The target was a carboxymuconolactone decarboxylase family protein from Flavobacterium.

Target sequence: MAHLKLENNPVSPISQAIFDNTQKTLGFVPNMYKSMGQNPALLDTYIYGYNSFRANSGFNSVEQEVVFLSVAYENNCEYCTAAHSFIADKMSKVPTDVTNAIRDGKQVPDLKLAALSKLTRLLTVNRGNVEQDEVDEFLAVGYTEAHVLGIIAGIAVKTISNYSNHNTNPVLDDAFAGRVWKK

Starting minibinder sequence: VAKTLRELYDELEEAFEEYRAGGLDEVLEDMDDMNPAQRRVFLTAVINAVRAGNLGDVASNVPV

In silico complex, binder last:
């Protein structure tokens, strides 16, 4: 397992501005940012994409966490699964049985959210390749073709953090330690 | 003129009633099983959403 030793290197002004704003608005800088910020293109792209997904994906906050948790599950990211379980439980109010089903790789107990998680996982595992009948099943529960593109945006965002975390191994912040996860 | 603690509490309680159907009682119940770091992140995200006038988007204030 790779480990990049970047934690004490100076960061560019772009990354420092993100750290400063995050400290101001969140009260701390997430440990994963400290490593991601060693390349300002990585961190800046992540923040822009994250904010755009939240604002513009066409998904509500419950659905957004279902997408993020499903990507993190397939990519085996312990940090992101723990962090988004906390957000899902306490901020978005995803039903706990839905969150736990995703974390355990089990059937999601909601027909619409199950279809969302399933297509998200298929797109992630198959490197963007899915069959028409898999898309049709997703549409049949009431989602649109534009929502398929929204899932892809969510996959892109979480893949940035999932892949970065695999190579930098950030310590899980205390704020996320209530929902520690291993596959 | 400085607000009393009662006035600050009432304003906060009002904001939580806008945020959750169960108001402050629901928020306190959610926080009962949080550690101090979790409470800080949660309250900070809610306060920022209140200040921005967007209580439907609390999760966007924790971009992880």

All structures and binding outcomes described here were predicted, and none was tested experimentally.

For the binder carrying V64R, the predicted association with the target was disfavored relative to the parent, here the starting design. The C-terminal Val64 had packed against target Pro30, Met32, Ala83 and Phe176, with backbone hydrogen bonds to Tyr46, His84 and Lys158. The mutant could not be docked reliably, suggesting that a long, charged side chain did not fit this largely nonpolar pocket.

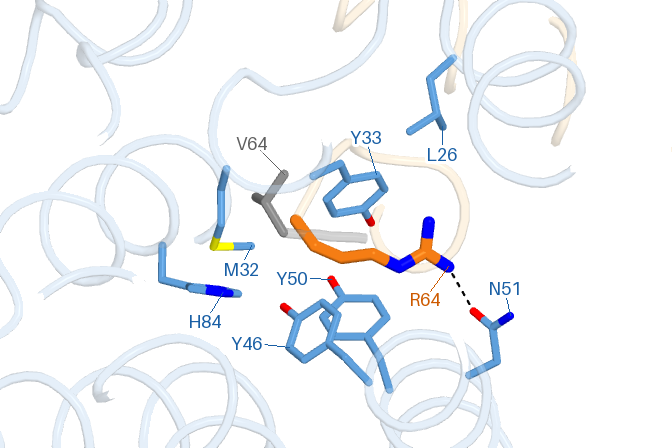
V64R near target Met32, Tyr46 and His84, with the old side chain in gray, the new one in orange and target residues in blue. These views use one predicted model apiece and draw its polar contacts as dashes; the text follows the consensus of the predictions, so the two can differ.

The L43I+N54H+A59G mutant was predicted to bind worse than the parent, and its placement was uncertain. Binder Leu43 and Asn54 had made no persistent target contact, while loop residue Ala59 had grazed a patch including target Arg54, Ile87 and Met91. Glycine may have loosened that loop, but these sparse contacts offered no clear explanation.

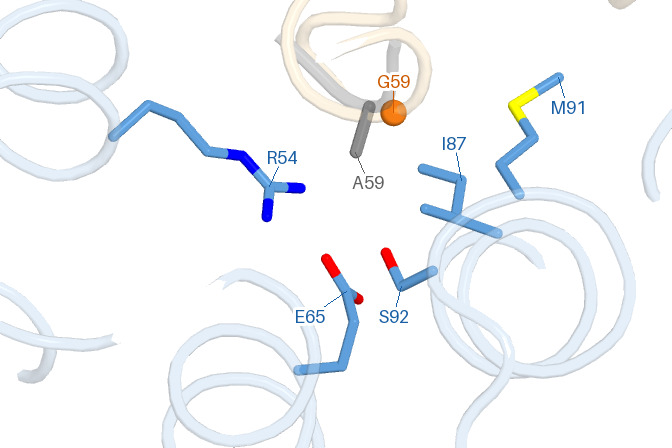
A59G beside target Arg54, Ile87 and Met91.

In our computational screen, N35I+V58L was predicted to weaken binding. In the binder's loops, Asn35 had hydrogen-bonded to the backbone of target Asp174, and Val58 had rested against target Met91. Isoleucine could not supply that bond and leucine added bulk, but no dependable complex emerged to show which mattered.

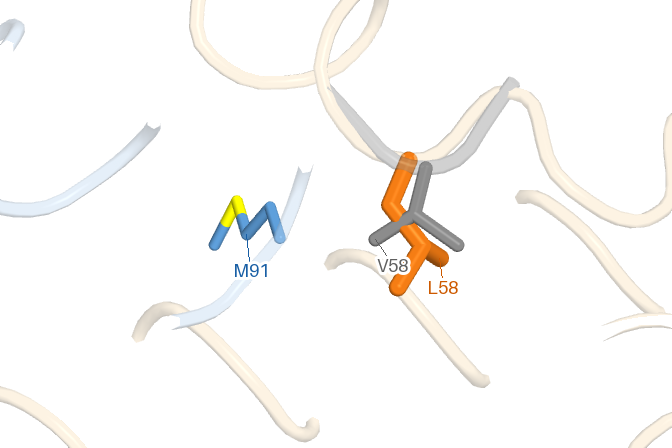
V58L next to target Met91.

Following Y19Q+E26Q+M34K+V58M, the modelled complex was far less stable and lacked a well-defined arrangement. Binder Met34 had packed against target Phe86 and Lys90, so lysine there may have introduced repulsion. The mutant also altered the contact of Val58 with target Met91 and the marginal contacts of binder Tyr19 and Glu26.

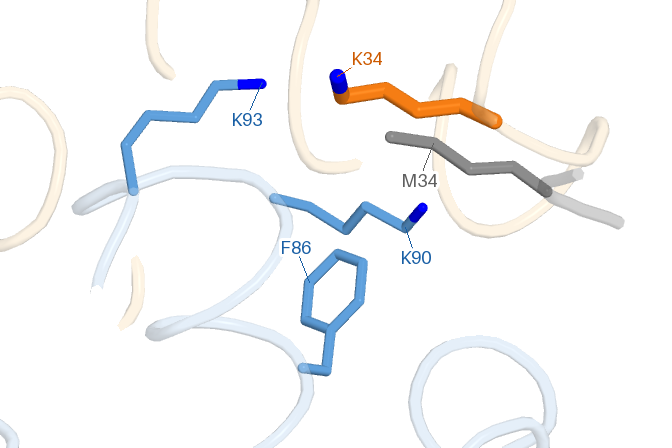
M34K with target Phe86, Lys90 and Lys93.

According to the prediction, E26L+A59L bound worse than the parent, with no reliable binding mode. Binder Glu26, in helix 2, had lain at the fringe of target Lys93. Leucine removed a complementary charge there and, in place of Ala59, may have crowded the patch around target Ile87 and Met91.

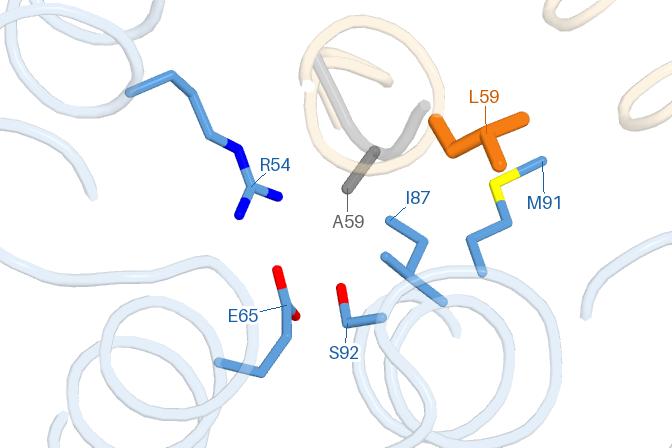
A59L near target Glu65, Ile87 and Met91.

The computed verdict on R20L+D33I was reduced binding. Binder Arg20 had hydrogen-bonded to the backbone of target Lys90 and Met91, and binder Asp33 had formed a salt bridge with Lys90. Neither nonpolar replacement could make such bonds, which may explain why the mutant found no convincing position. The starting design remained the parent.

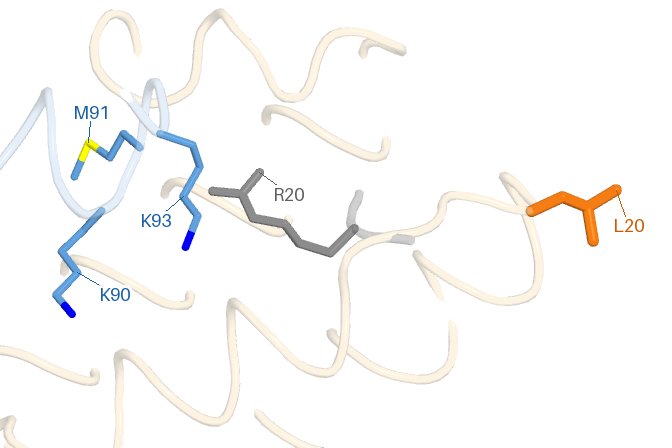
R20L, overlaid on the parent's pose, with target Lys90, Met91 and Lys93.

For the binder carrying A2S+Q38E, the predicted association was favored over the parent. Ser2 hydrogen-bonded to the backbone of target Gly27, where alanine had made no lasting contact. Glu38, in helix 3, kept the packing of glutamine against target Phe86 and Ala175. Binder Arg20 lost its hydrogen bonds but also its unfavorable proximity to target Lys93. The new serine bond plausibly helped, although the substitutions were not separated. Both were carried forward.

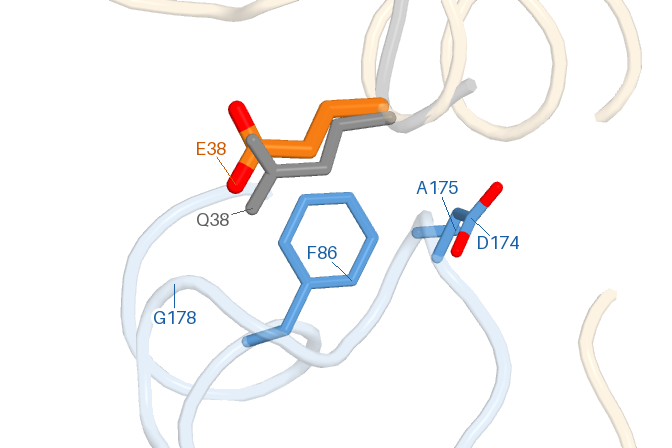
Q38E beside target Phe86, Asp174 and Ala175.

The V41L mutant was predicted to bind better and became the parent. Val41, in helix 3, had packed against target Phe28, Phe86 and Ala175, and leucine additionally reached Met91 and Phe176. Binder Met34 gained contact with Phe86, while Val62 and Val64 lost some packing. The longer side chain probably filled this hydrophobic hollow more completely.

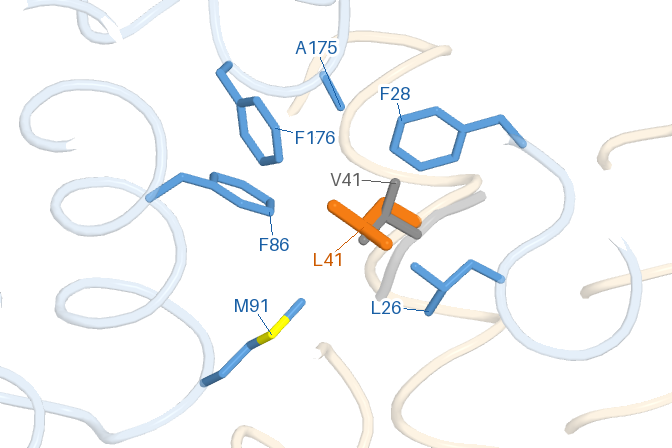
V41L among target Phe28, Phe86, Met91, Ala175 and Phe176.

In the screen, F16A+N35S+T44Y+N61Q was predicted to strengthen binding, and all four substitutions were retained. Thr44 in helix 3 had packed only on target Leu26, whereas Tyr44 spread across Thr25, Leu26 and Gly27. Binder Ala16 and Ser35 made no persistent contact, and Gln61, like asparagine, merely brushed Leu26. Binder Leu41 exchanged target Phe86 for Leu26, and Phe42 lost target Lys90. The broad aromatic ring was the likeliest contributor, though it was not tested alone.

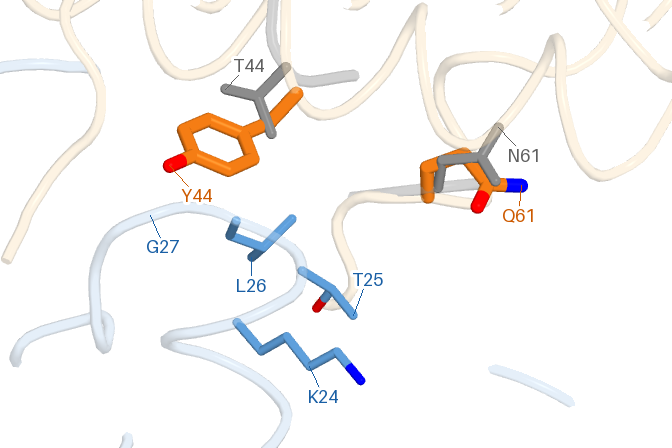
T44Y and N61Q near target Thr25, Leu26 and Gly27.

Following E38Y+Q61I, the modelled complex was much less stable, and the binder could not be placed with confidence. Glu38 had fitted against target Phe86 and Ala175, where a tyrosine ring may have been too bulky. Gln61 had made only glancing contact with target Leu26, but an effect of isoleucine on the binder's tail could not be excluded.

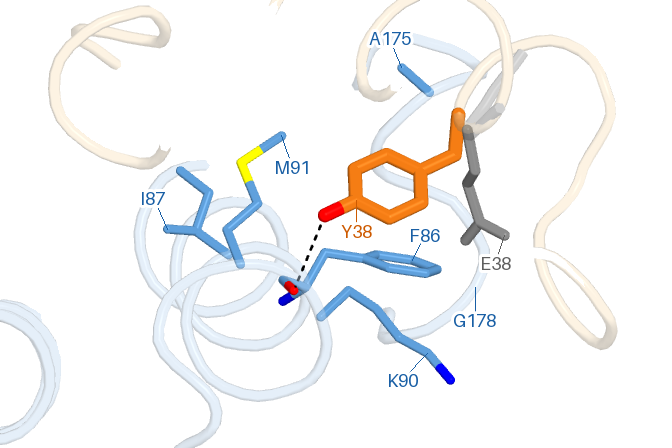
E38Y near target Phe86, Lys90 and Ala175.

According to the prediction, E17A+L55P+V58P bound better than the parent, which it replaced. Binder positions 17 and 55 had no stable target contact before or after, and Pro58 packed on target Met91 as valine had. Elsewhere, Ser2 gained a hydrogen bond to target Gln23, and Arg20 regained its bond to the Met91 backbone while again approaching Lys93. Contacts at the substituted sites did not explain the gain, but the prolines may have stiffened the loop leading into the tail.

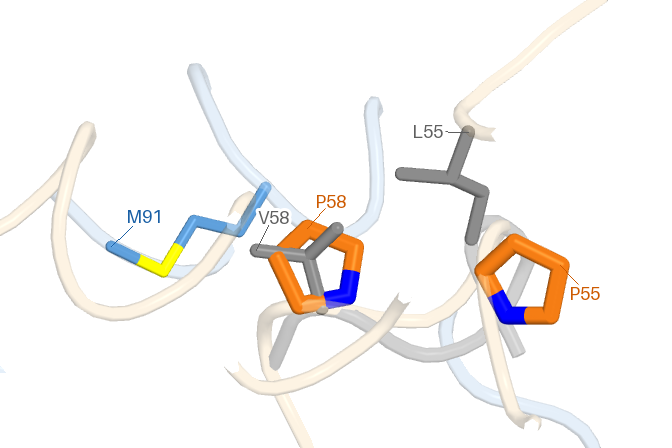
V58P and L55P with target Met91.

The computed verdict on D30F+A37D+F42A+A59Q was greatly reduced binding. Binder Phe30 packed on target Lys90 and Lys93 but lacked the aspartate's backbone hydrogen bond and salt bridge. Asp37 brought a like charge beside target Asp174, and Ala42 scarcely reached target Met91, which phenylalanine had covered. Binder Ser2 and Arg20 each lost a hydrogen bond. Gln59 gained a backbone hydrogen bond to target Tyr50 and packed on Arg54, apparently too little to compensate.

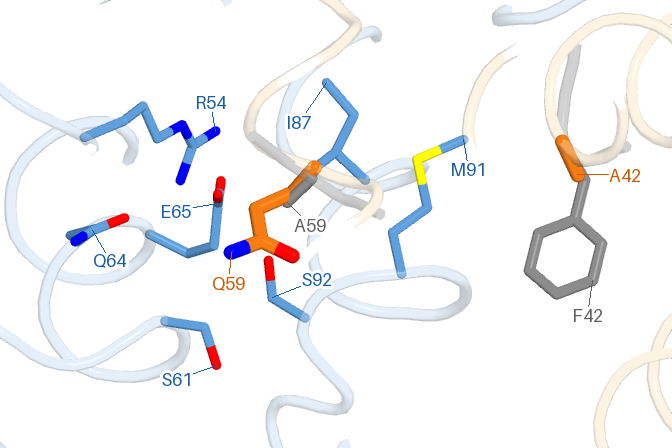
A59Q and F42A near target Arg54, Ile87 and Met91.

For the binder carrying S2L+D33Y+A37W+Y44S, the predicted association was strongly disfavored relative to the parent. Leu2 lost the hydrogen bonds to target Gln23 and Gly27, Tyr33 lost the salt bridge to target Lys90, and Ser44 only skimmed target Thr25 and Leu26. Trp37 reached no target residue beyond those alanine had touched. Together, these losses probably outweighed new contacts from binder Ala59 and Ser60.

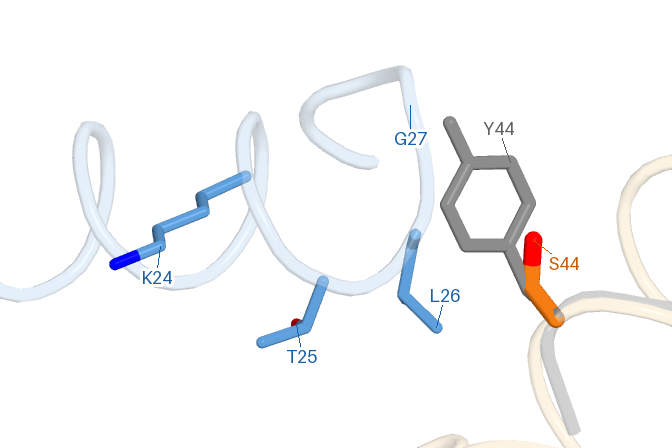
Y44S beside target Thr25, Leu26 and Gly27.

The L41E+F42L+Y44M+P63L mutant was predicted to bind far worse, and no trustworthy orientation was found. Glutamate placed a charge where Leu41 had met target Leu26, Phe28, Phe86, Ala175 and Phe176, which was probably costly. The mutant also removed the aromatic rings at binder positions 42 and 44, along with Pro63, which had packed on target Ile47 and Tyr50 and made a backbone hydrogen bond to Tyr33.

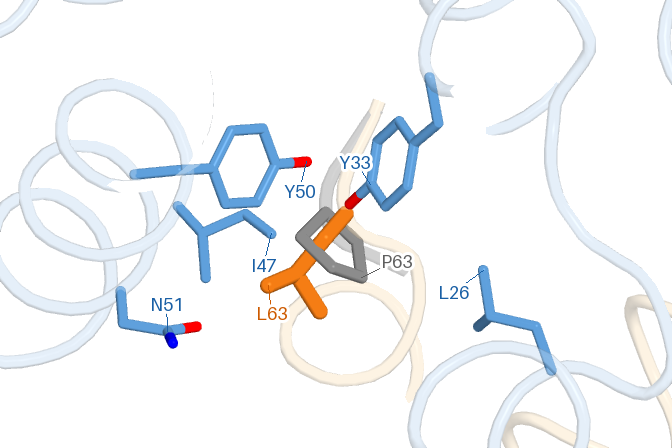
P63L near target Tyr33, Ile47 and Tyr50.

In the screen, E26P+M34F+E38Q+L41F was predicted to weaken binding greatly. Gln38 lacked the salt bridge that Glu38 made to target Arg179 in this parent, and the bridge from binder Asp33 to target Lys90 also disappeared. Phe41 gained target Ile87 and Met91 but lost Leu26, while Phe34 kept the same partners as methionine. Pro26 lost a faint contact with target Lys93 and may have distorted helix 2. Added bulk apparently did not offset the lost charge pairs.

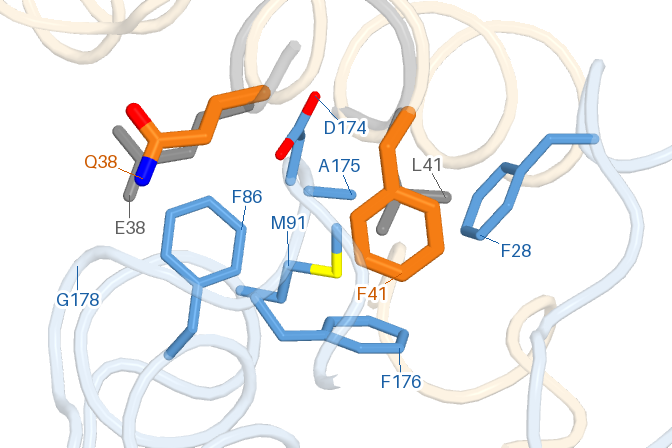
L41F and E38Q near target Phe28, Phe86, Ala175 and Phe176.

The best design carried A2S+F16A+E17A+N35S+Q38E+V41L+T44Y+L55P+V58P+N61Q. It was predicted to bind far better than the starting design, with a confidently modelled interface.

Final sequence: VSKTLRELYDELEEAAAEYRAGGLDEVLEDMDDMSPAERRLFLYAVINAVRAGNPGDPASQVPV

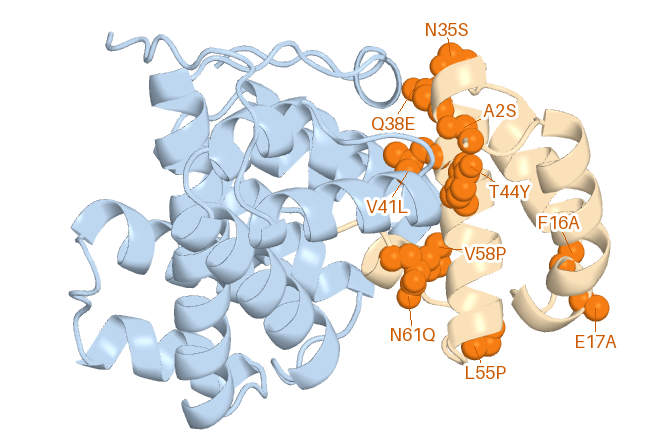
The final complex, with the target in pale blue, the binder in pale orange and side chains differing from the start as orange spheres.

The predictions favored a binder whose helix 3 presented a fitted hydrophobic face: leucine at 41 among target Phe28, Phe86 and Phe176, Phe42 and Ala45 against Met91, and tyrosine at 44 over Thr25 to Gly27. Met34 extended this face to target Phe86. The tail, Val62, Pro63 and Val64, supplied compact nonpolar side chains and backbone hydrogen bonds, and prolines suited the preceding loop at 55 and 58. At the rim, the models favored acidic residues at 30, 33 and 38, facing target Lys93, Lys90 and Arg179, respectively. Binder Ser2, Arg20, Asn48 and Asp57 added hydrogen bonds.

The predictions argued against arginine at binder position 64, charge at 41, an acid at 37 beside target Asp174, aromatic bulk at 38, small residues at 42 and 44, and loss of the rim salt bridges. Only the effects of V41L and V64R were isolated, so the other preferences remained inferences from contacts and combined substitutions.